Q: The target is a VapC toxin family PIN domain ribonuclease from Synechococcus sp. HK01-R. What is the starting minibinder's site on it?

Target: MCPAPDGLLGVTPLAIGDLILVEVMQGFRHDRDGATARHLFRSLPLLPMLDGSNAWKAADNYRQLRRRGITVRKTIDGIIATACIEANLPLLFSDRDFQPYVEHLGLVAA

Starting binder: DNEIYIIAAGGRGAFFNIVLEIFERLLQNEEFRKLFEENITEEEKEIVRRFLEMAKNGGRYSDDEKTAVAKKVAEILLKYLEKYKERKKKQ

A: The binder's N-terminal loop forms backbone hydrogen bonds with target Pro13, Ala15, Pro90 and Leu92. Its first and fourth helices cover a largely hydrophobic surface including target Phe28, Leu40 and Phe41. All structures and binding effects here are computed, not measured, and may be mistaken.

Q: With the starting design as the reference, would I18V, L26R and E75D strengthen binding?

A: No, it is predicted to weaken. Binder Val18 still meets target Phe41, and Asp75 keeps the hydrogen bond to target Thr36 without the packing. Arg26 leaves target Leu8 and Val11, a greasy patch that probably suits leucine better.

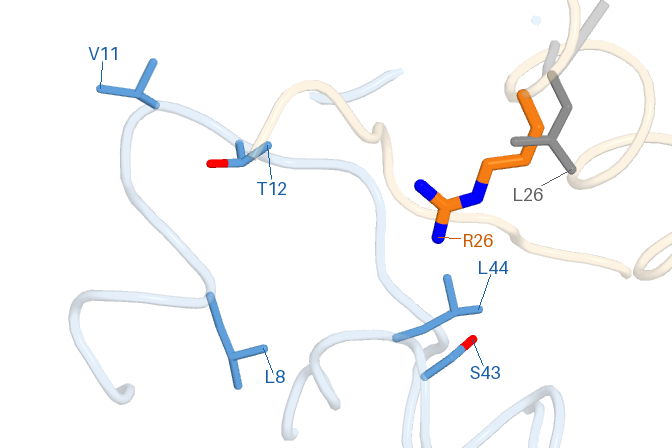
L26R near target Leu8, Val11 and Leu44, with the old side chain gray, the new one orange and target residues blue. Each close-up shows one of several predicted models, with close polar atoms joined by dashes; some don't hold up in repeat predictions, and the text doesn't count them.

Q: Do I4D, Y5H and L81V impair binding?

A: Yes, in the model. Binder Asp4 loses target Pro5, while Val81 keeps target Leu8 and Leu9. His5 retains only target Pro90 and loses the backbone bonds to Pro13 and Ala15, suggesting a loosened loop.

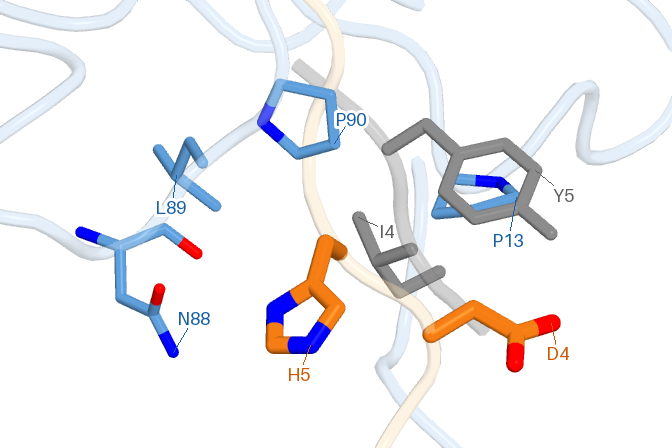
Y5H and I4D near target Pro13 and Pro90, with the old binder laid onto the new pose.

Q: Would a variant with Y5N and F15L lose grip?

A: Yes, its predicted grip loosens greatly. Binder Asn5 keeps its backbone bonds but loses its packing. Binder Phe15 touches target Val24, Phe28, Ala37 and Phe41, whereas leucine reaches only Phe28, probably underfilling that hollow. Either substitution could contribute.

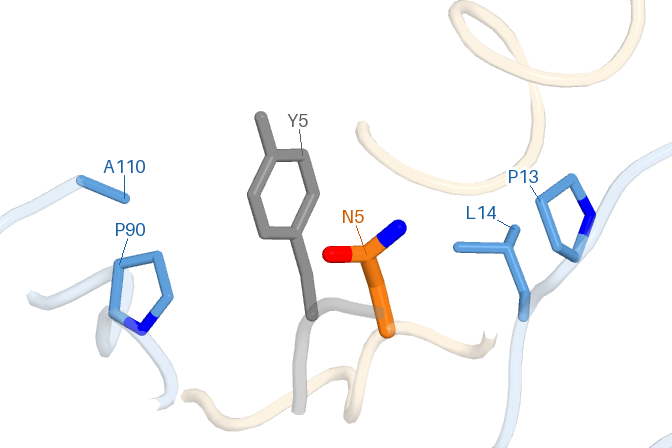
Y5N beside target Pro13, Leu14, Pro90 and Ala110.

Q: Gain, loss or no change from L81T?

A: Essentially no predicted change, so the reference stays. Threonine in the binder's fourth helix keeps target Leu8 and gives up Leu9, apparently a dispensable contact.

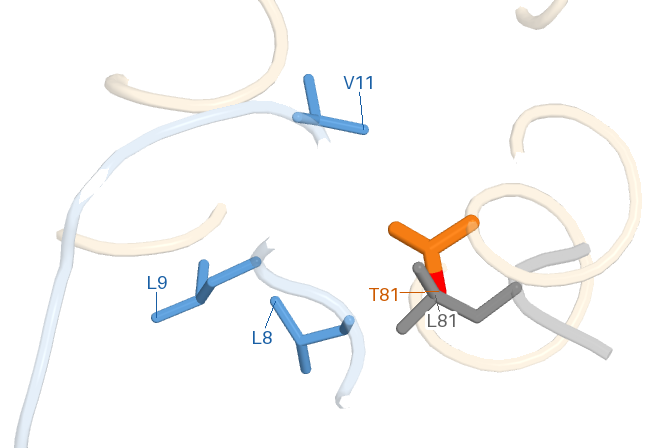
L81T beside target Leu8, Leu9 and Val11.

Q: If the binder carried E21M, N29H and A74R, would it bind more strongly?

A: No, it is predicted to fare far worse, with no reliable placement. In the reference, binder Glu21 rests on target Leu92, Asn29 hydrogen-bonds to target Val11's backbone, and Ala74 grazes target Thr36 and Leu40. Arginine might crowd that spot, but the cause is unresolved.

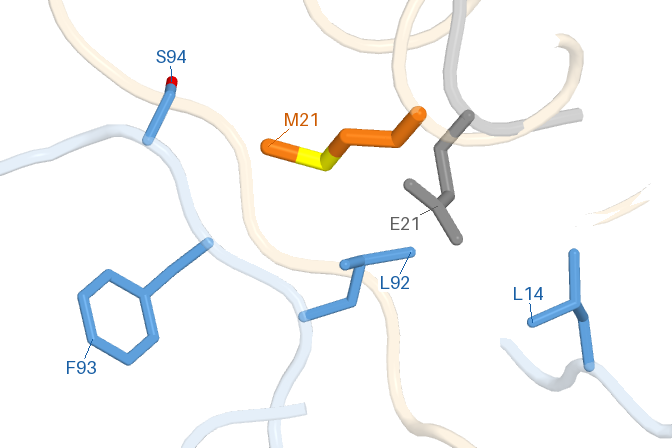
E21M near target Leu14, Leu92 and Phe93.

Q: Do I18M, I22A and K85R impair binding?

A: Yes, severely in the prediction, which again finds no dependable pose. Binder Ile18 and Ile22 normally cover target Phe41 and Leu40, while Lys85 has no steady partner. Disturbing that hydrophobic face of the first helix is a plausible cause.

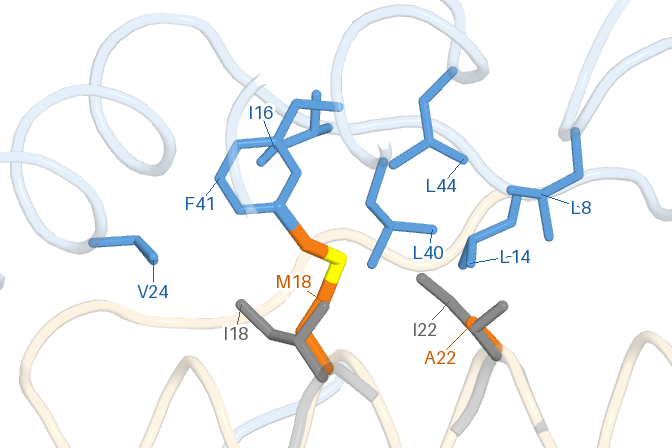
I18M and I22A near target Leu40, Phe41 and Leu44.

Q: Would A8I with L78A loosen the grip?

A: Yes, the modelled loss is large and the pose shifts. Binder Ala8 fits against target Leu91 and Phe93 and bonds to Leu92's backbone; isoleucine, perhaps too bulky, meets Leu14 instead. Binder Ala78 keeps target His39 but loses Leu40.

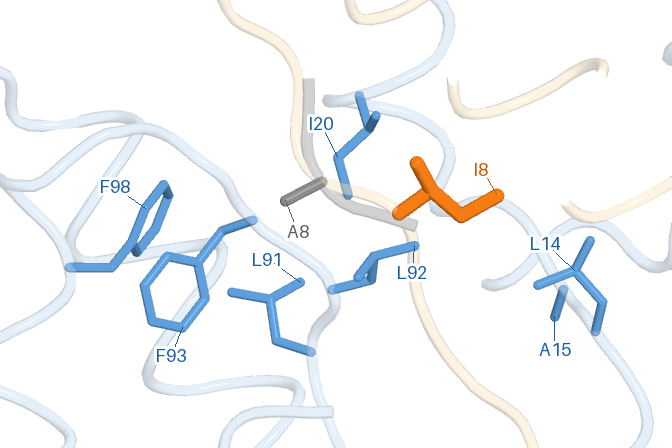
A8I near target Leu14, Leu91, Leu92 and Phe93.

Q: Gain, loss or no change from I7L, G10R and L78M?

A: A predicted gain, making this the new reference. Binder Leu7 adds target Leu92 to its contacts, and Met78 retains target His39 and Leu40. Where Gly10 only brushes target Asp95, arginine forms salt bridges with Asp77 and Asp95, despite target Lys74 nearby. That charge pairing plausibly helps, though no substitution is isolated.

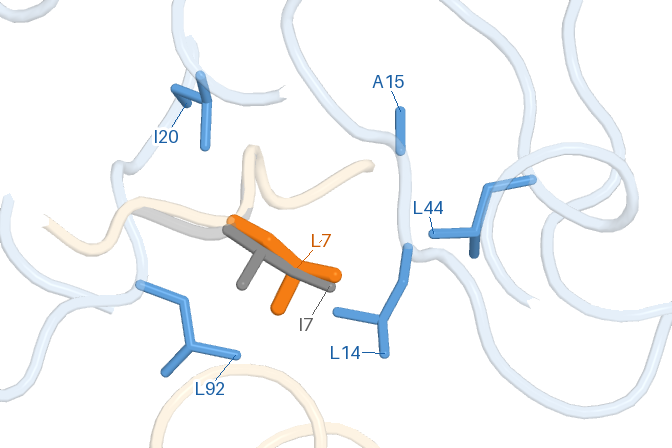
I7L beside target Leu14, Ala15 and Leu92.

Q: Would E21I strengthen binding?

A: No, predicted binding stays about the same, and the reference stands. Isoleucine hardly reaches target Leu92, which binder Glu21 lies against, so hydrophobicity alone seems insufficient here.

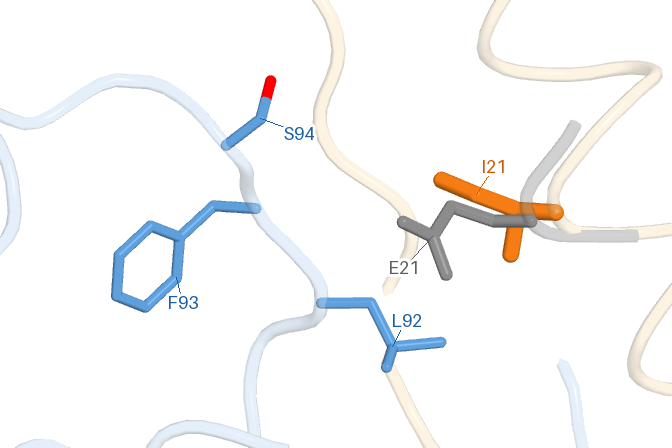
E21I near target Leu92, Phe93 and Ser94.

Q: Do I6Q and F15V impair binding?

A: Yes, the predicted damage is severe, leaving no trustworthy pose. Binder Ile6 normally nestles among target Leu47, Cys84, Leu89 and Leu91. Polar glutamine there, and a small valine replacing binder Phe15, probably undermine two hydrophobic anchors together.

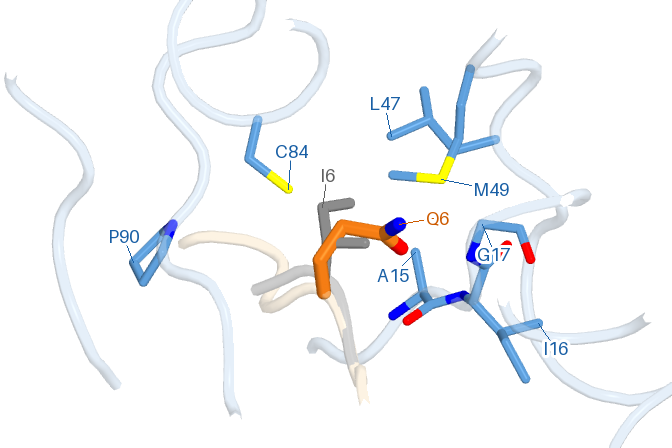
I6Q near target Leu47, Cys84 and Pro90.

Q: Would a variant with Y5K and K71R lose grip?

A: No, its modelled grip tightens, and it becomes the reference. Binder Lys5 gives up tyrosine's packing for target Leu14 but preserves the backbone bonds to Pro13 and Ala15. Binder Arg71 keeps target Thr36 and adds a salt bridge to Asp33, despite neighbouring Arg32. The bridge may help, but the two substitutions share the result.

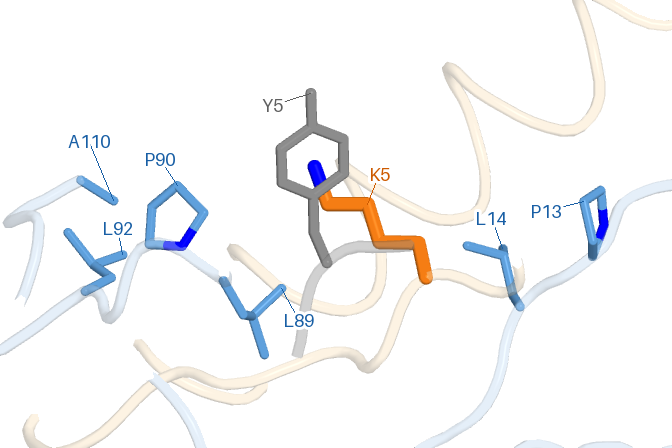
Y5K near target Pro13, Leu14, Pro90 and Leu92.

Q: Gain, loss or no change from M78N?

A: A predicted loss. Asparagine still touches target His39 and Leu40 and adds hydrogen bonds to the backbone of Thr36 and Leu40. However, binder Asp64 loses its salt bridge to target Arg29, and binder Thr67 loses its packing. The new bonds may not repay the cost of burying a polar group.

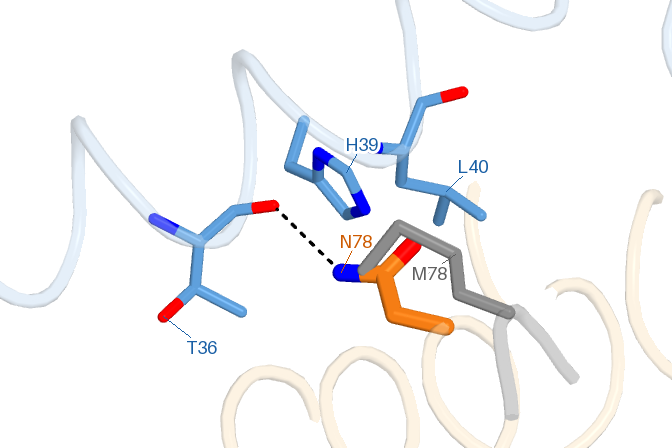
M78N beside target Thr36, His39 and Leu40.

Q: Would the binder hold more strongly with N2H?

A: No, computed binding is about the same, so it is not kept. Binder Asn2 only skims target Pro13, and histidine finds no lasting partner.

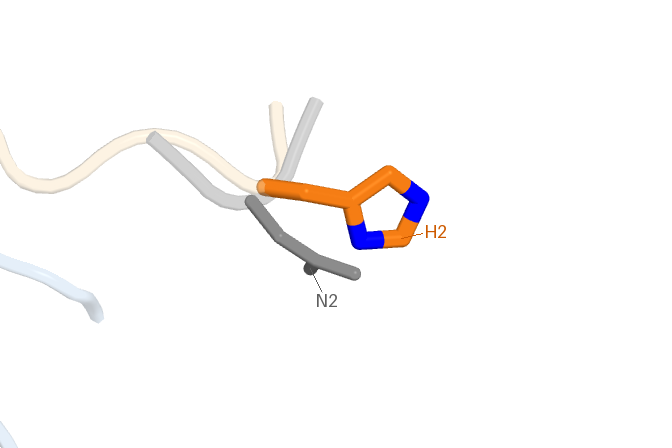
N2H, with no target residue close enough to be drawn.

Q: Do I4Y, L7R and R10A impair binding?

A: Yes, heavily in the model. Binder Tyr4 keeps target Pro13, but Arg7 sits against hydrophobic target Leu14 and Leu92 and loses the backbone bond to Ala15. In this reference, binder Arg10 pairs with target Glu23 and Asp77 and lies along several nonpolar residues; alanine retains only Phe98. Both losses probably matter.

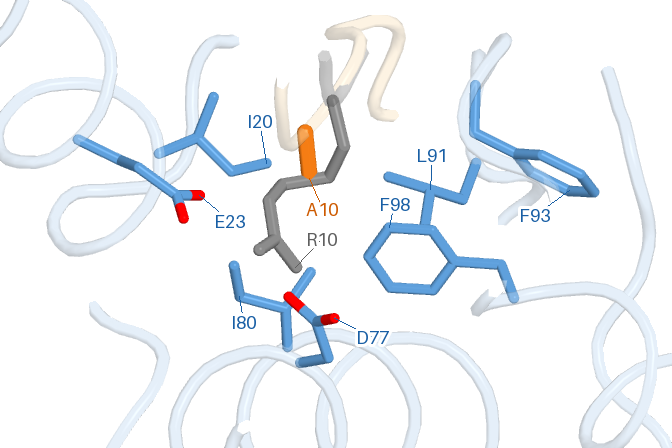
R10A near target Glu23, Asp77 and Phe98.

Q: Would E3F with E75Y loosen the grip?

A: Yes, the predicted loss is large. Binder position 3 makes only glancing contact either way. Binder Tyr75 forfeits glutamate's hydrogen bond and packing with target Thr36, the likelier cause, though that is not tested alone.

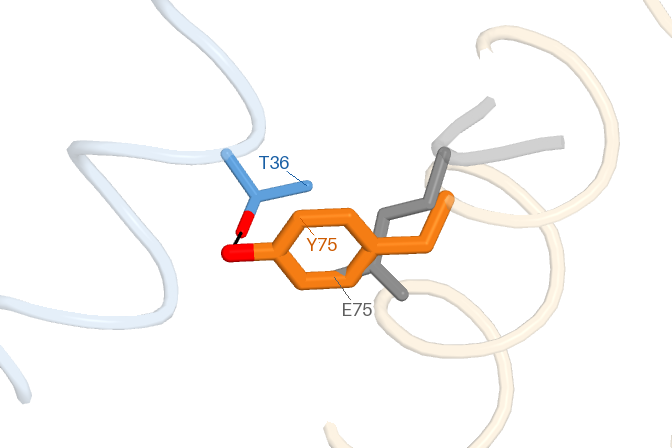
E75Y beside target Thr36.

Q: Gain, loss or no change from I4V?

A: No real change is predicted, and the reference stays. Binder Val4 keeps target Pro13 and adds Ala15, so a smaller nonpolar side chain seems adequate.

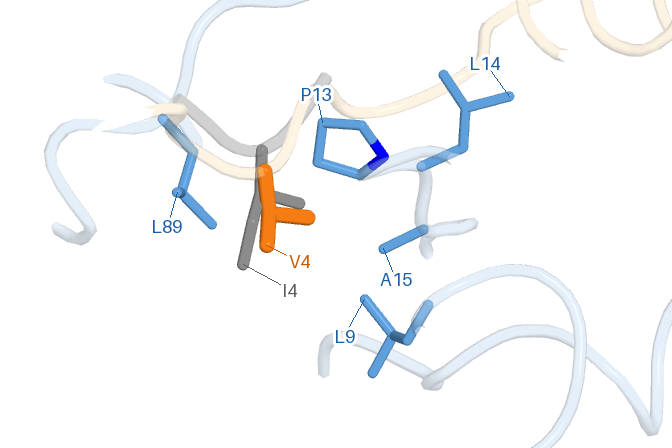
I4V near target Pro13 and Ala15, with the old binder laid onto the new pose.

Q: If the binder carried E21M alone, would binding get stronger?

A: Yes, it is predicted to strengthen, and this becomes the reference. Binder Glu21 has no steady contact in the preceding reference, while methionine lies on target Leu92 and Phe93. Its long, flexible chain probably reaches where branched isoleucine does not. Its earlier failure may reflect its companion substitutions or the different background.

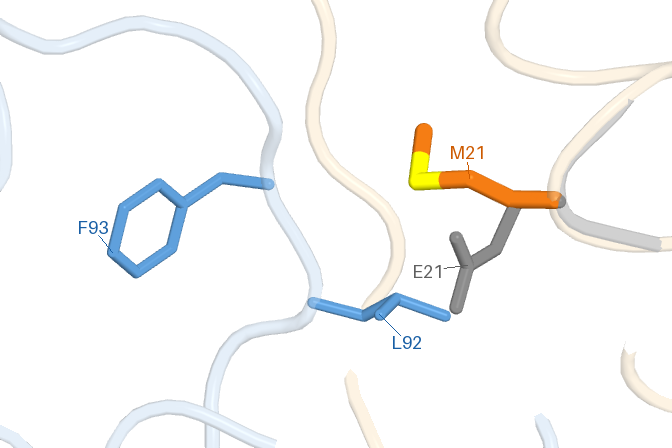
E21M beside target Leu92 and Phe93, with the old binder laid onto the new pose.

Q: Does R25K impair binding?

A: No, predicted binding is left intact, and the reference is unchanged. Lysine covers target Thr12, Leu14 and Leu92 just as binder Arg25 does, suggesting that the aliphatic stem is what counts.

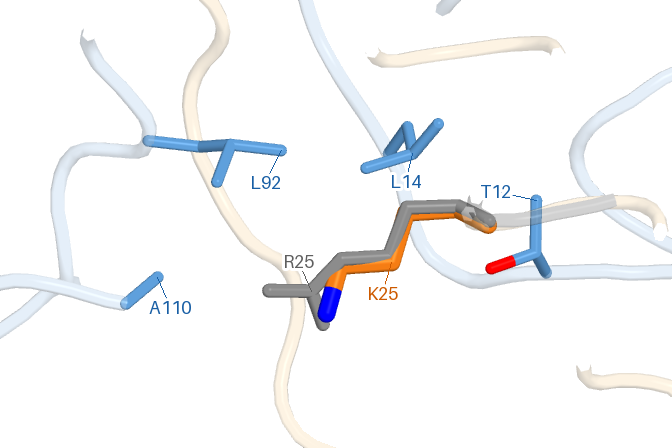
R25K beside target Thr12, Leu14 and Leu92.

Q: Which design comes out best overall?

A: The one carrying Y5K, I7L, G10R, E21M, K71R and L78M. It is predicted to bind far better than the start, with a confidently modelled interface.

Final binder: DNEIKILAARGRGAFFNIVLMIFERLLQNEEFRKLFEENITEEEKEIVRRFLEMAKNGGRYSDDEKTAVARKVAEILMKYLEKYKERKKKQ

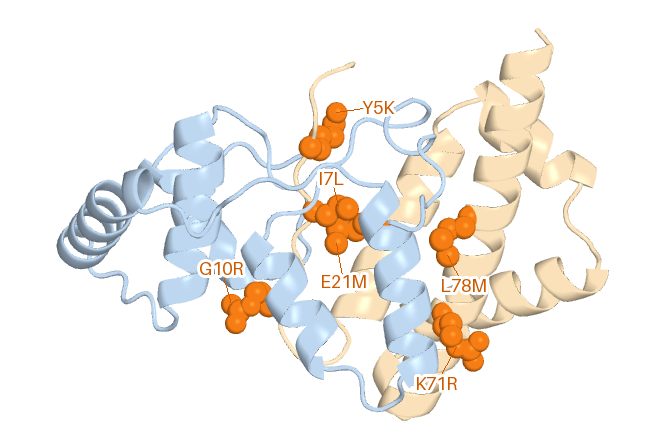
The final complex, with the target pale blue, the binder pale orange and side chains that differ from the start as orange spheres.

Q: What does this target want from a binder?

A: The predictions favor a loop whose positions 5 to 8 form backbone bonds with target Pro13, Ala15, Pro90 and Leu92, with hydrophobic Ile6 and Leu7 and a small Ala8. The binder's first helix does best with aromatic Phe15, nonpolar Ile18, Ile22 and Leu26, and a long Met21 reaching target Leu92 and Phe93.

Among polar contacts, they favor binder Arg10 by target Glu23 and Asp77, Arg71 by target Asp33, and Glu75 by target Thr36. Most of these preferences rest on combined substitutions, so they are less certain than the one for Met21. Binder positions 2, 4, 25 and 81 tolerate the single changes tried.

The predictions argue against shrinking the hydrophobic anchors, adding bulk at position 8, or replacing nonpolar side chains at 6, 7, 26 or 78 with polar ones, even when new hydrogen bonds appear.